Side-chain replacements in a minibinder against a Trm112 family protein

The target was a Trm112 family protein from environmental samples.

Target sequence: MNRKMLEILACPIDKFHPLELFANKSDDEKVAEGTLYCQECSRFFPIIDEIPIMLPDELRDKKQDIEFLKRNIKELPEKIVKQASPWHL

Starting binder sequence: MDEELERLFDRMLELVEEYVPDEHKELVKEFVEDIKEKAKRGKRRAERVLLVKGAVWNILENMKREASS

Co-folded model of the target and the binder:
Amino acid sequence: MNRKMLEILACPIDKFHPLELFANKSDDEKVAEGTLYCQECSRFFPIIDEIPIMLPDELRDKKQDIEFLKRNIKELPEKIVKQASPWHL
Amino acid sequence: MDEELERLFDRMLELVEEYVPDEHKELVKEFVEDIKEKAKRGKRRAERVLLVKGAVWNILENMKREASS
């Protein structure tokens, strides 16, 4: 994901802008792996392979999301890993 | 199958060209094209399609809200 997309992306659930970025694999232009977080609804949206997974809960893959959280547990705050929606560790 | 995928992404790029402001247009086109290329390579094609539709709609709604406020 190009970092400039943060200027225009909003939460797919409540339309809150801006989203908070936690970059895990990135450079100054692009984020290959990271997390978008909405402070209004407490949802997280993984960025995997440079693509943000900005889907409503019913279209999310829980197994993939849990594995993502486990893979990134050291890079993410507790508000995401332990408390975020739609699920957490 | 691939023809339907191409048509969907072409439609998304048309919406970007028509509704996204010039200052963001190239950025959003790059975003849509990246998803298209990954959808063509991967087993999760339906998921990628849903991602681009949701993302383009989300971007347009946010820009419309900013213009209105």

Every structure and binding effect described here was predicted by computation, and none was measured.

Mutant 1. With alanine in place of the binder's Gly54, the design was predicted to gain affinity and became the current lead. Glycine, in helix 3, had made no steady contact, whereas alanine grazed the target's Met54 and Leu55. Binder residues Arg48 and Glu61 also gained salt bridges to the target's Asp49 and Lys15. The methyl group may have steadied the helix while fitting against a hydrophobic surface.

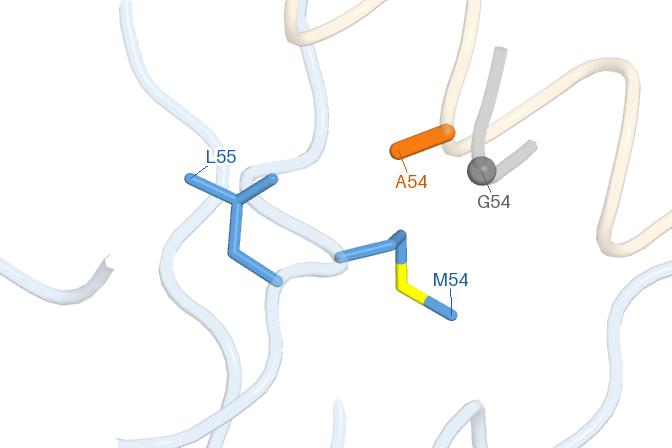
Alanine in place of Gly54 near the target's Met54 and Leu55, with the old side chain gray, the new one orange and target residues blue. The close-ups each come from a single predicted structure, whose polar contacts are dashed; the text follows the consensus of the predictions, so the two can differ.

Mutant 2. Following replacement with alanine in place of Ile35, the complex showed improved predicted binding, and the change was kept. Isoleucine, in helix 2, had packed against the target's Ile51, which alanine only brushed. Elsewhere, the binder's Ile59 reached the target's Met5, while its Leu50 lost the target's Leu55. The smaller side chain perhaps let the helices settle differently, though the contacts gave no clear explanation.

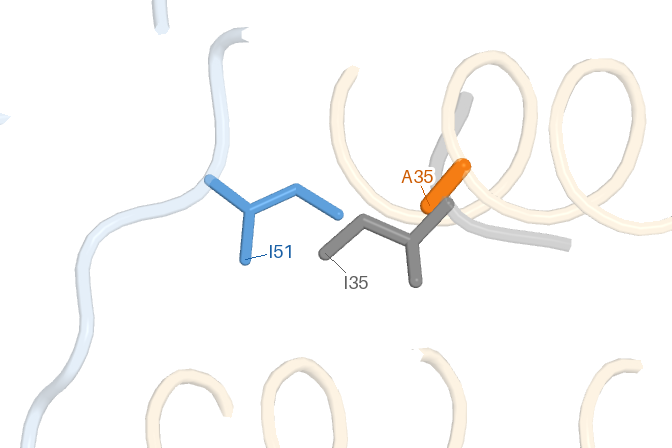
Alanine in place of Ile35, with the target's Ile51.

Mutant 3. With valine in place of Asn58, the target was predicted to be bound worse than by the current lead, which stayed. Asparagine, in helix 3, had hydrogen-bonded to the backbone of the target's Ala10. Valine rested on Ala10 and Pro12 but had no polar side-chain atoms, and in this design the packing apparently did not repay the lost bond.

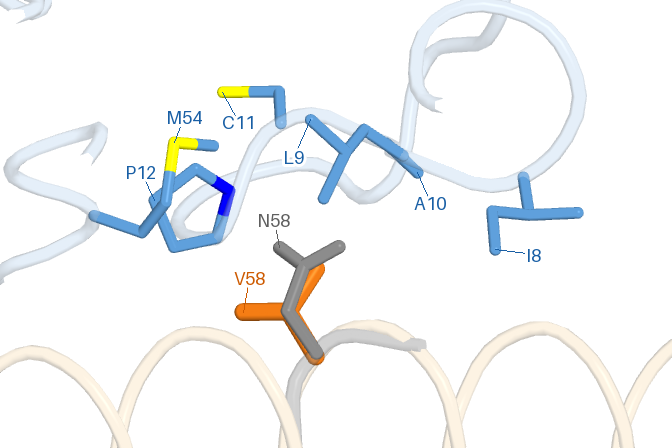
Valine in place of Asn58, with the target's Ile8 to Pro12 and Met54.

Mutant 4. Swapped into the current lead, aspartate in place of Glu61 did little to predicted binding and was not kept. Both acids formed a salt bridge from helix 3 to the target's Lys15, so the pairing seemed to tolerate a shorter side chain.

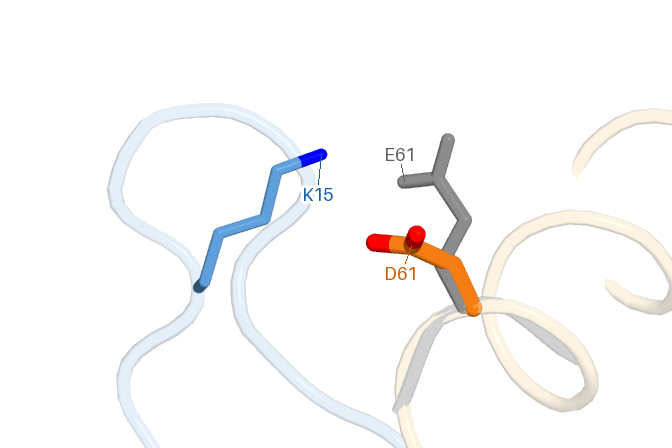
Aspartate in place of Glu61, with the target's Lys15.

Mutant 5. The mutant with aspartate in place of Glu30 was expected to keep roughly the affinity of the current lead, and it was set aside. Glutamate, in helix 2, had lain near the like-charged Glu29 of the target, while aspartate made no steady contact. Any relief may have been offset by the loss of a salt bridge between the binder's Asp34 and the target's Lys30.

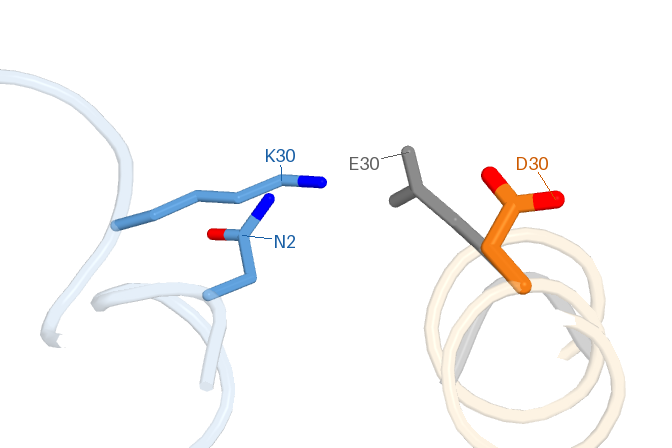
Aspartate in place of Glu30, with the target's Asn2 and Lys30.

Mutant 6. With aspartate in place of Ala54, the complex showed impaired predicted binding, so alanine stayed. Alanine had lightly touched the target's Met54 and Leu55, and aspartate pressed against Leu55. This probably put a charge on a nonpolar surface without a partner. Aspartate, like glycine, also supports a helix less well than alanine does.

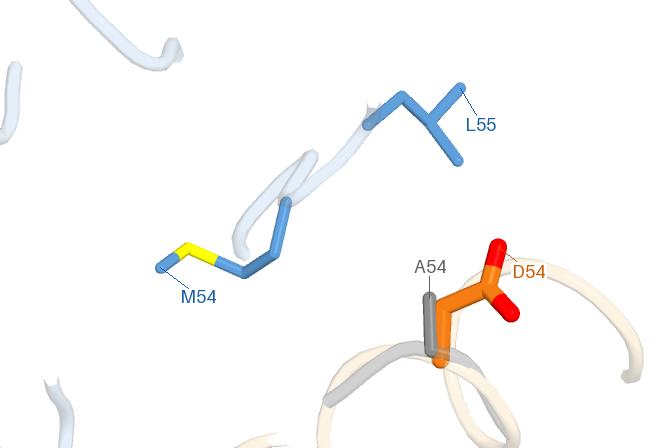
Aspartate in place of Ala54, with the target's Met54 and Leu55.

Mutant 7. Arginine in place of Leu51 gave a design expected to bind the target better, and it became the current lead. Leucine, in helix 3, had packed on the target's Ile51, Ile53 and Leu55. Arginine kept the Ile53 contact and added a hydrogen bond to the target's Gln64. Nearby, the binder's Glu47 also bonded to Gln64, and its Leu50 and Val52 picked up the target's Leu55 and Ile51. A long stem with a polar tip appeared to suit this border between nonpolar and polar surface.

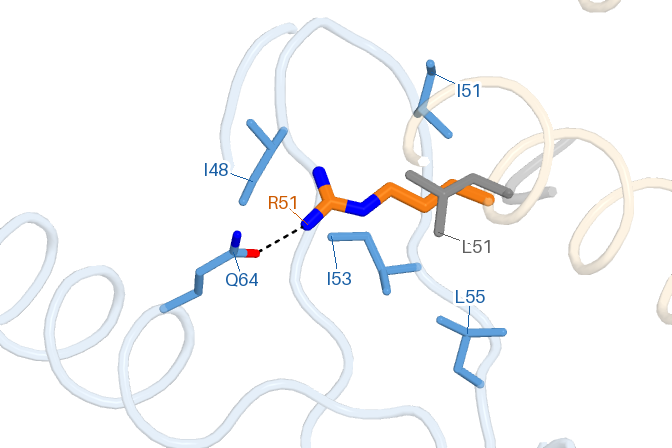
Arginine in place of Leu51, with the target's Ile48, Ile51, Ile53, Leu55 and Gln64.

Mutant 8. Introducing threonine in place of Phe31 severely impaired predicted binding, and the replacement was dropped. From helix 2, the phenyl ring had covered the target's Met5, Ile51 and Pro52. Threonine only skimmed Met5 and Ile51, and the binder's Arg48 also came off the target's Ile51. The small, polar side chain probably left this hydrophobic patch poorly filled.

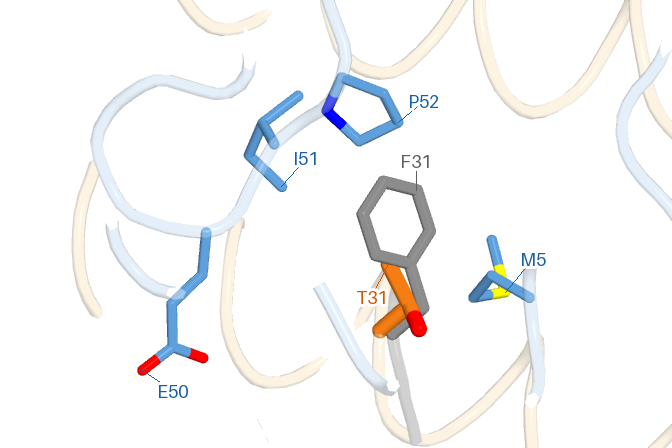
Threonine in place of Phe31, with the target's Met5, Glu50, Ile51 and Pro52.

Mutant 9. With methionine in place of Arg51, the design was predicted to lose affinity, and arginine was retained. Methionine still lay against the target's Ile53 but made no hydrogen bond to Gln64, and the binder's Arg48 lost contact with the target's Ile51. As both leucine and methionine fared worse here, arginine's polar tip was the likely advantage.

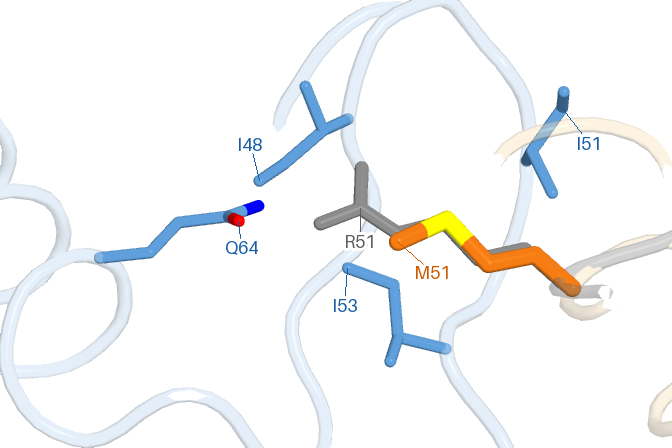
Methionine in place of Arg51, with the target's Ile48, Ile51, Ile53 and Gln64.

Mutant 10. With glutamine in place of Asn62, modelled binding improved, and this mutant became the current lead. Asparagine, in helix 3, had hydrogen-bonded to the backbone of the target's Ile8 and packed on Ala10. Glutamine gave up that bond but lay across Ile8, Ala10 and His17. Its longer reach seemed to outweigh other costs: the binder's Arg65 lost its bond to the backbone of the target's Lys15 and sat near that residue's like charge, and the binder's Glu30 lost a salt bridge to the target's Lys30.

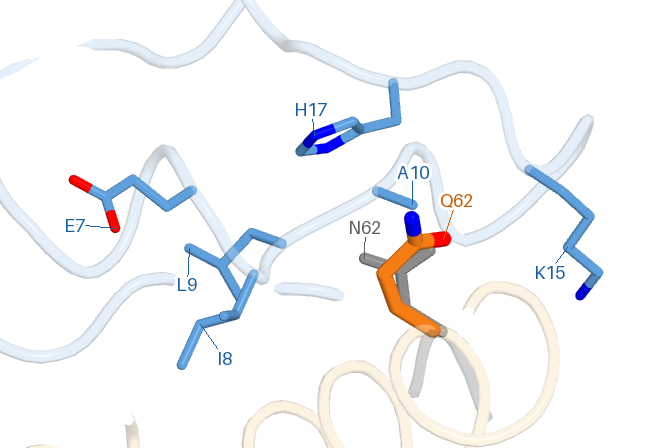
Glutamine in place of Asn62, with the target's Glu7 to Ala10, Lys15 and His17.

Mutant 11. With proline in place of Asp22, the target was predicted to be bound about as well as by the current lead, which remained. Neither residue at this loop position made steady contact with the target, consistent with the neutral result.

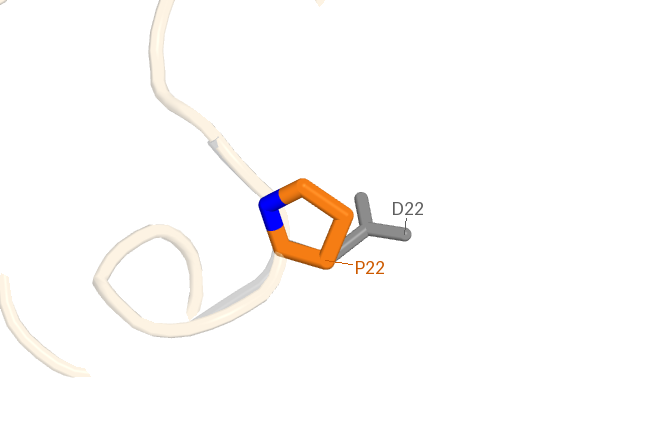
Proline in place of Asp22, with no target residue close enough to be drawn.

Mutant 12. Swapping in alanine in place of Ile59 greatly weakened predicted binding, and isoleucine stayed. From helix 3, isoleucine had nestled against the target's Met5, Ile8 and Leu9. The mutant could not be placed reliably on the target, so its contacts were unknown. Most likely a methyl group was too small to serve as this hydrophobic anchor.

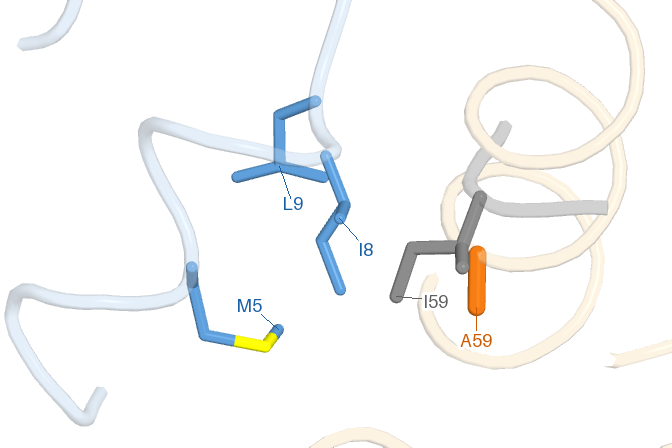
Alanine in place of Ile59, laid onto the earlier design's pose, with the target's Met5, Ile8 and Leu9.

Mutant 13. The mutant with tyrosine in place of His24 was predicted to have about the same affinity as the current lead and was not carried forward. Histidine, in a binder loop, had packed on the target's Ile8. Tyrosine kept that contact, extended to Lys4 and Glu7, and hydrogen-bonded to Glu7. However, the binder's Glu23 now lay near Glu7 too, and repulsion may have cancelled the benefit.

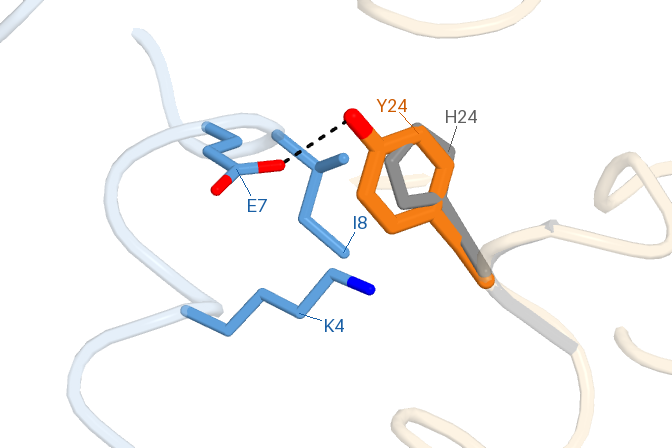
Tyrosine in place of His24, with the target's Lys4, Glu7 and Ile8.

Mutant 14. With leucine in place of Val28, the complex showed poorer predicted binding, and the replacement was discarded. Both residues, in helix 2, made only glancing contact with the target's Ile8, but the binder's Ile59 lost its hold on the target's Met5. The extra bulk may have disturbed that anchor.

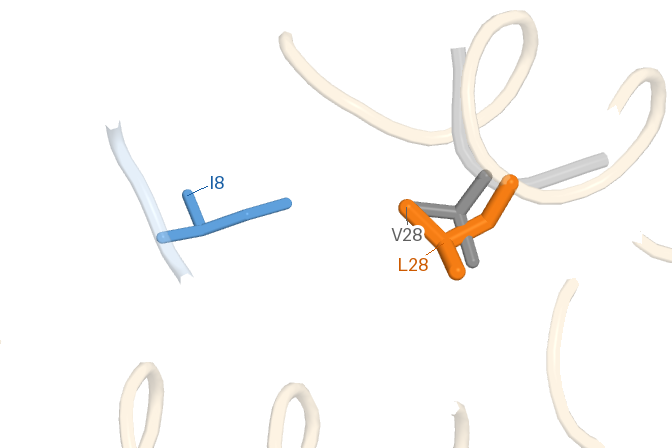
Leucine in place of Val28, with the target's Ile8.

Mutant 15. Valine in place of Asn58 was tried again, now in a design carrying Arg51 and Gln62. The target was expected to be bound about as well as by the current lead, and asparagine stayed. Valine again gave up the bond to the backbone of the target's Ala10, but this time packed on Leu9 and Met54 as well as Ala10 and Pro12. The broader packing may have made up for a loss that was costly in mutant 3.

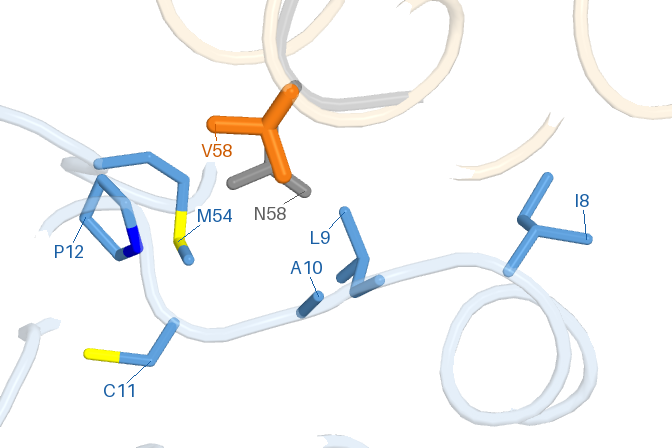
Valine in place of Asn58, with the target's Ile8 to Pro12 and Met54.

Mutant 16. Introducing glutamine in place of Glu26 left predicted binding essentially unchanged, and it was not kept. Neither side chain at this helix 2 position touched the target steadily, so the charge there seemed unimportant.

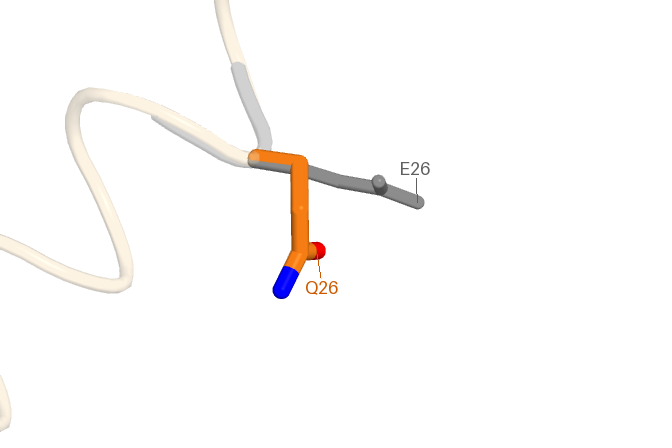
Glutamine in place of Glu26, with no target residue close enough to be drawn.

Mutant 17. With methionine in place of Asn58, the design was predicted to lose much of its affinity, and the current lead stood. Asparagine had bonded to the backbone of the target's Ala10 and packed on Met54, whereas methionine met only Pro12. The binder's Gln62 also lost the target's Ile8 and His17, and its Arg48 lost the target's Ile51. Unlike compact valine, methionine was probably too long to sit here without displacing its neighbors.

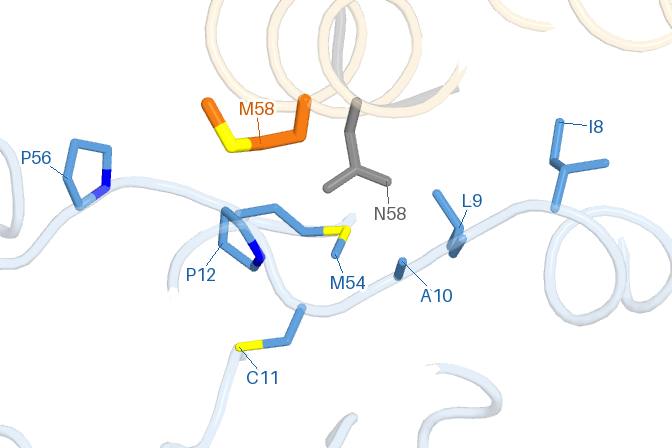
Methionine in place of Asn58, with the target's Ile8 to Pro12, Met54 and Pro56.

The best design overall was mutant 10, which carried Ala35, Arg51, Ala54 and Gln62. It was predicted to bind far better than the starting design, with a confidently modelled interface.

Final binder sequence: MDEELERLFDRMLELVEEYVPDEHKELVKEFVEDAKEKAKRGKRRAERVLRVKAAVWNILEQMKREASS

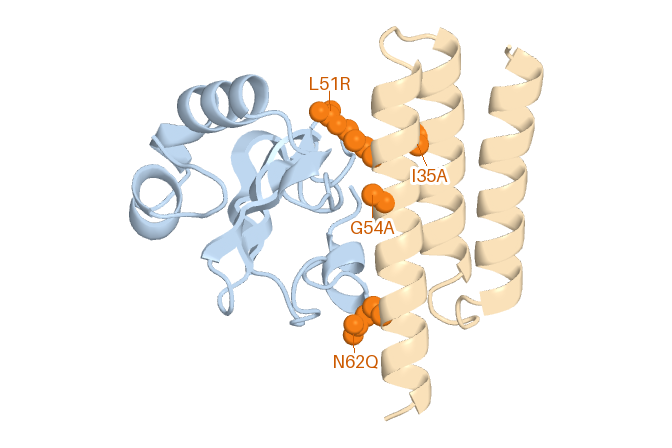
The final complex, with the target pale blue, the binder pale orange and the side chains that differ from the start as orange spheres.

For this target, the predictions favored large hydrophobic anchors at binder positions 31 and 59: phenylalanine against the target's Met5, Ile51 and Pro52, and isoleucine against its Met5, Ile8 and Leu9. Around these, they preferred alanine at binder positions 35 and 54, and valine over leucine at 28. Position 58 suited a compact residue, most consistently asparagine bonded to the backbone of the target's Ala10. Longer polar side chains did well at 51, where arginine reached the target's Gln64, and at 62, where glutamine spanned its Ile8, Ala10 and His17. Either acid at 61 paired with the target's Lys15, and the replacements tried at 22, 24, 26 and 30 made little difference. The predictions argued against shrinking either anchor, placing an acid at 54, removing the polar tip at 51, or adding bulk at 28 or 58.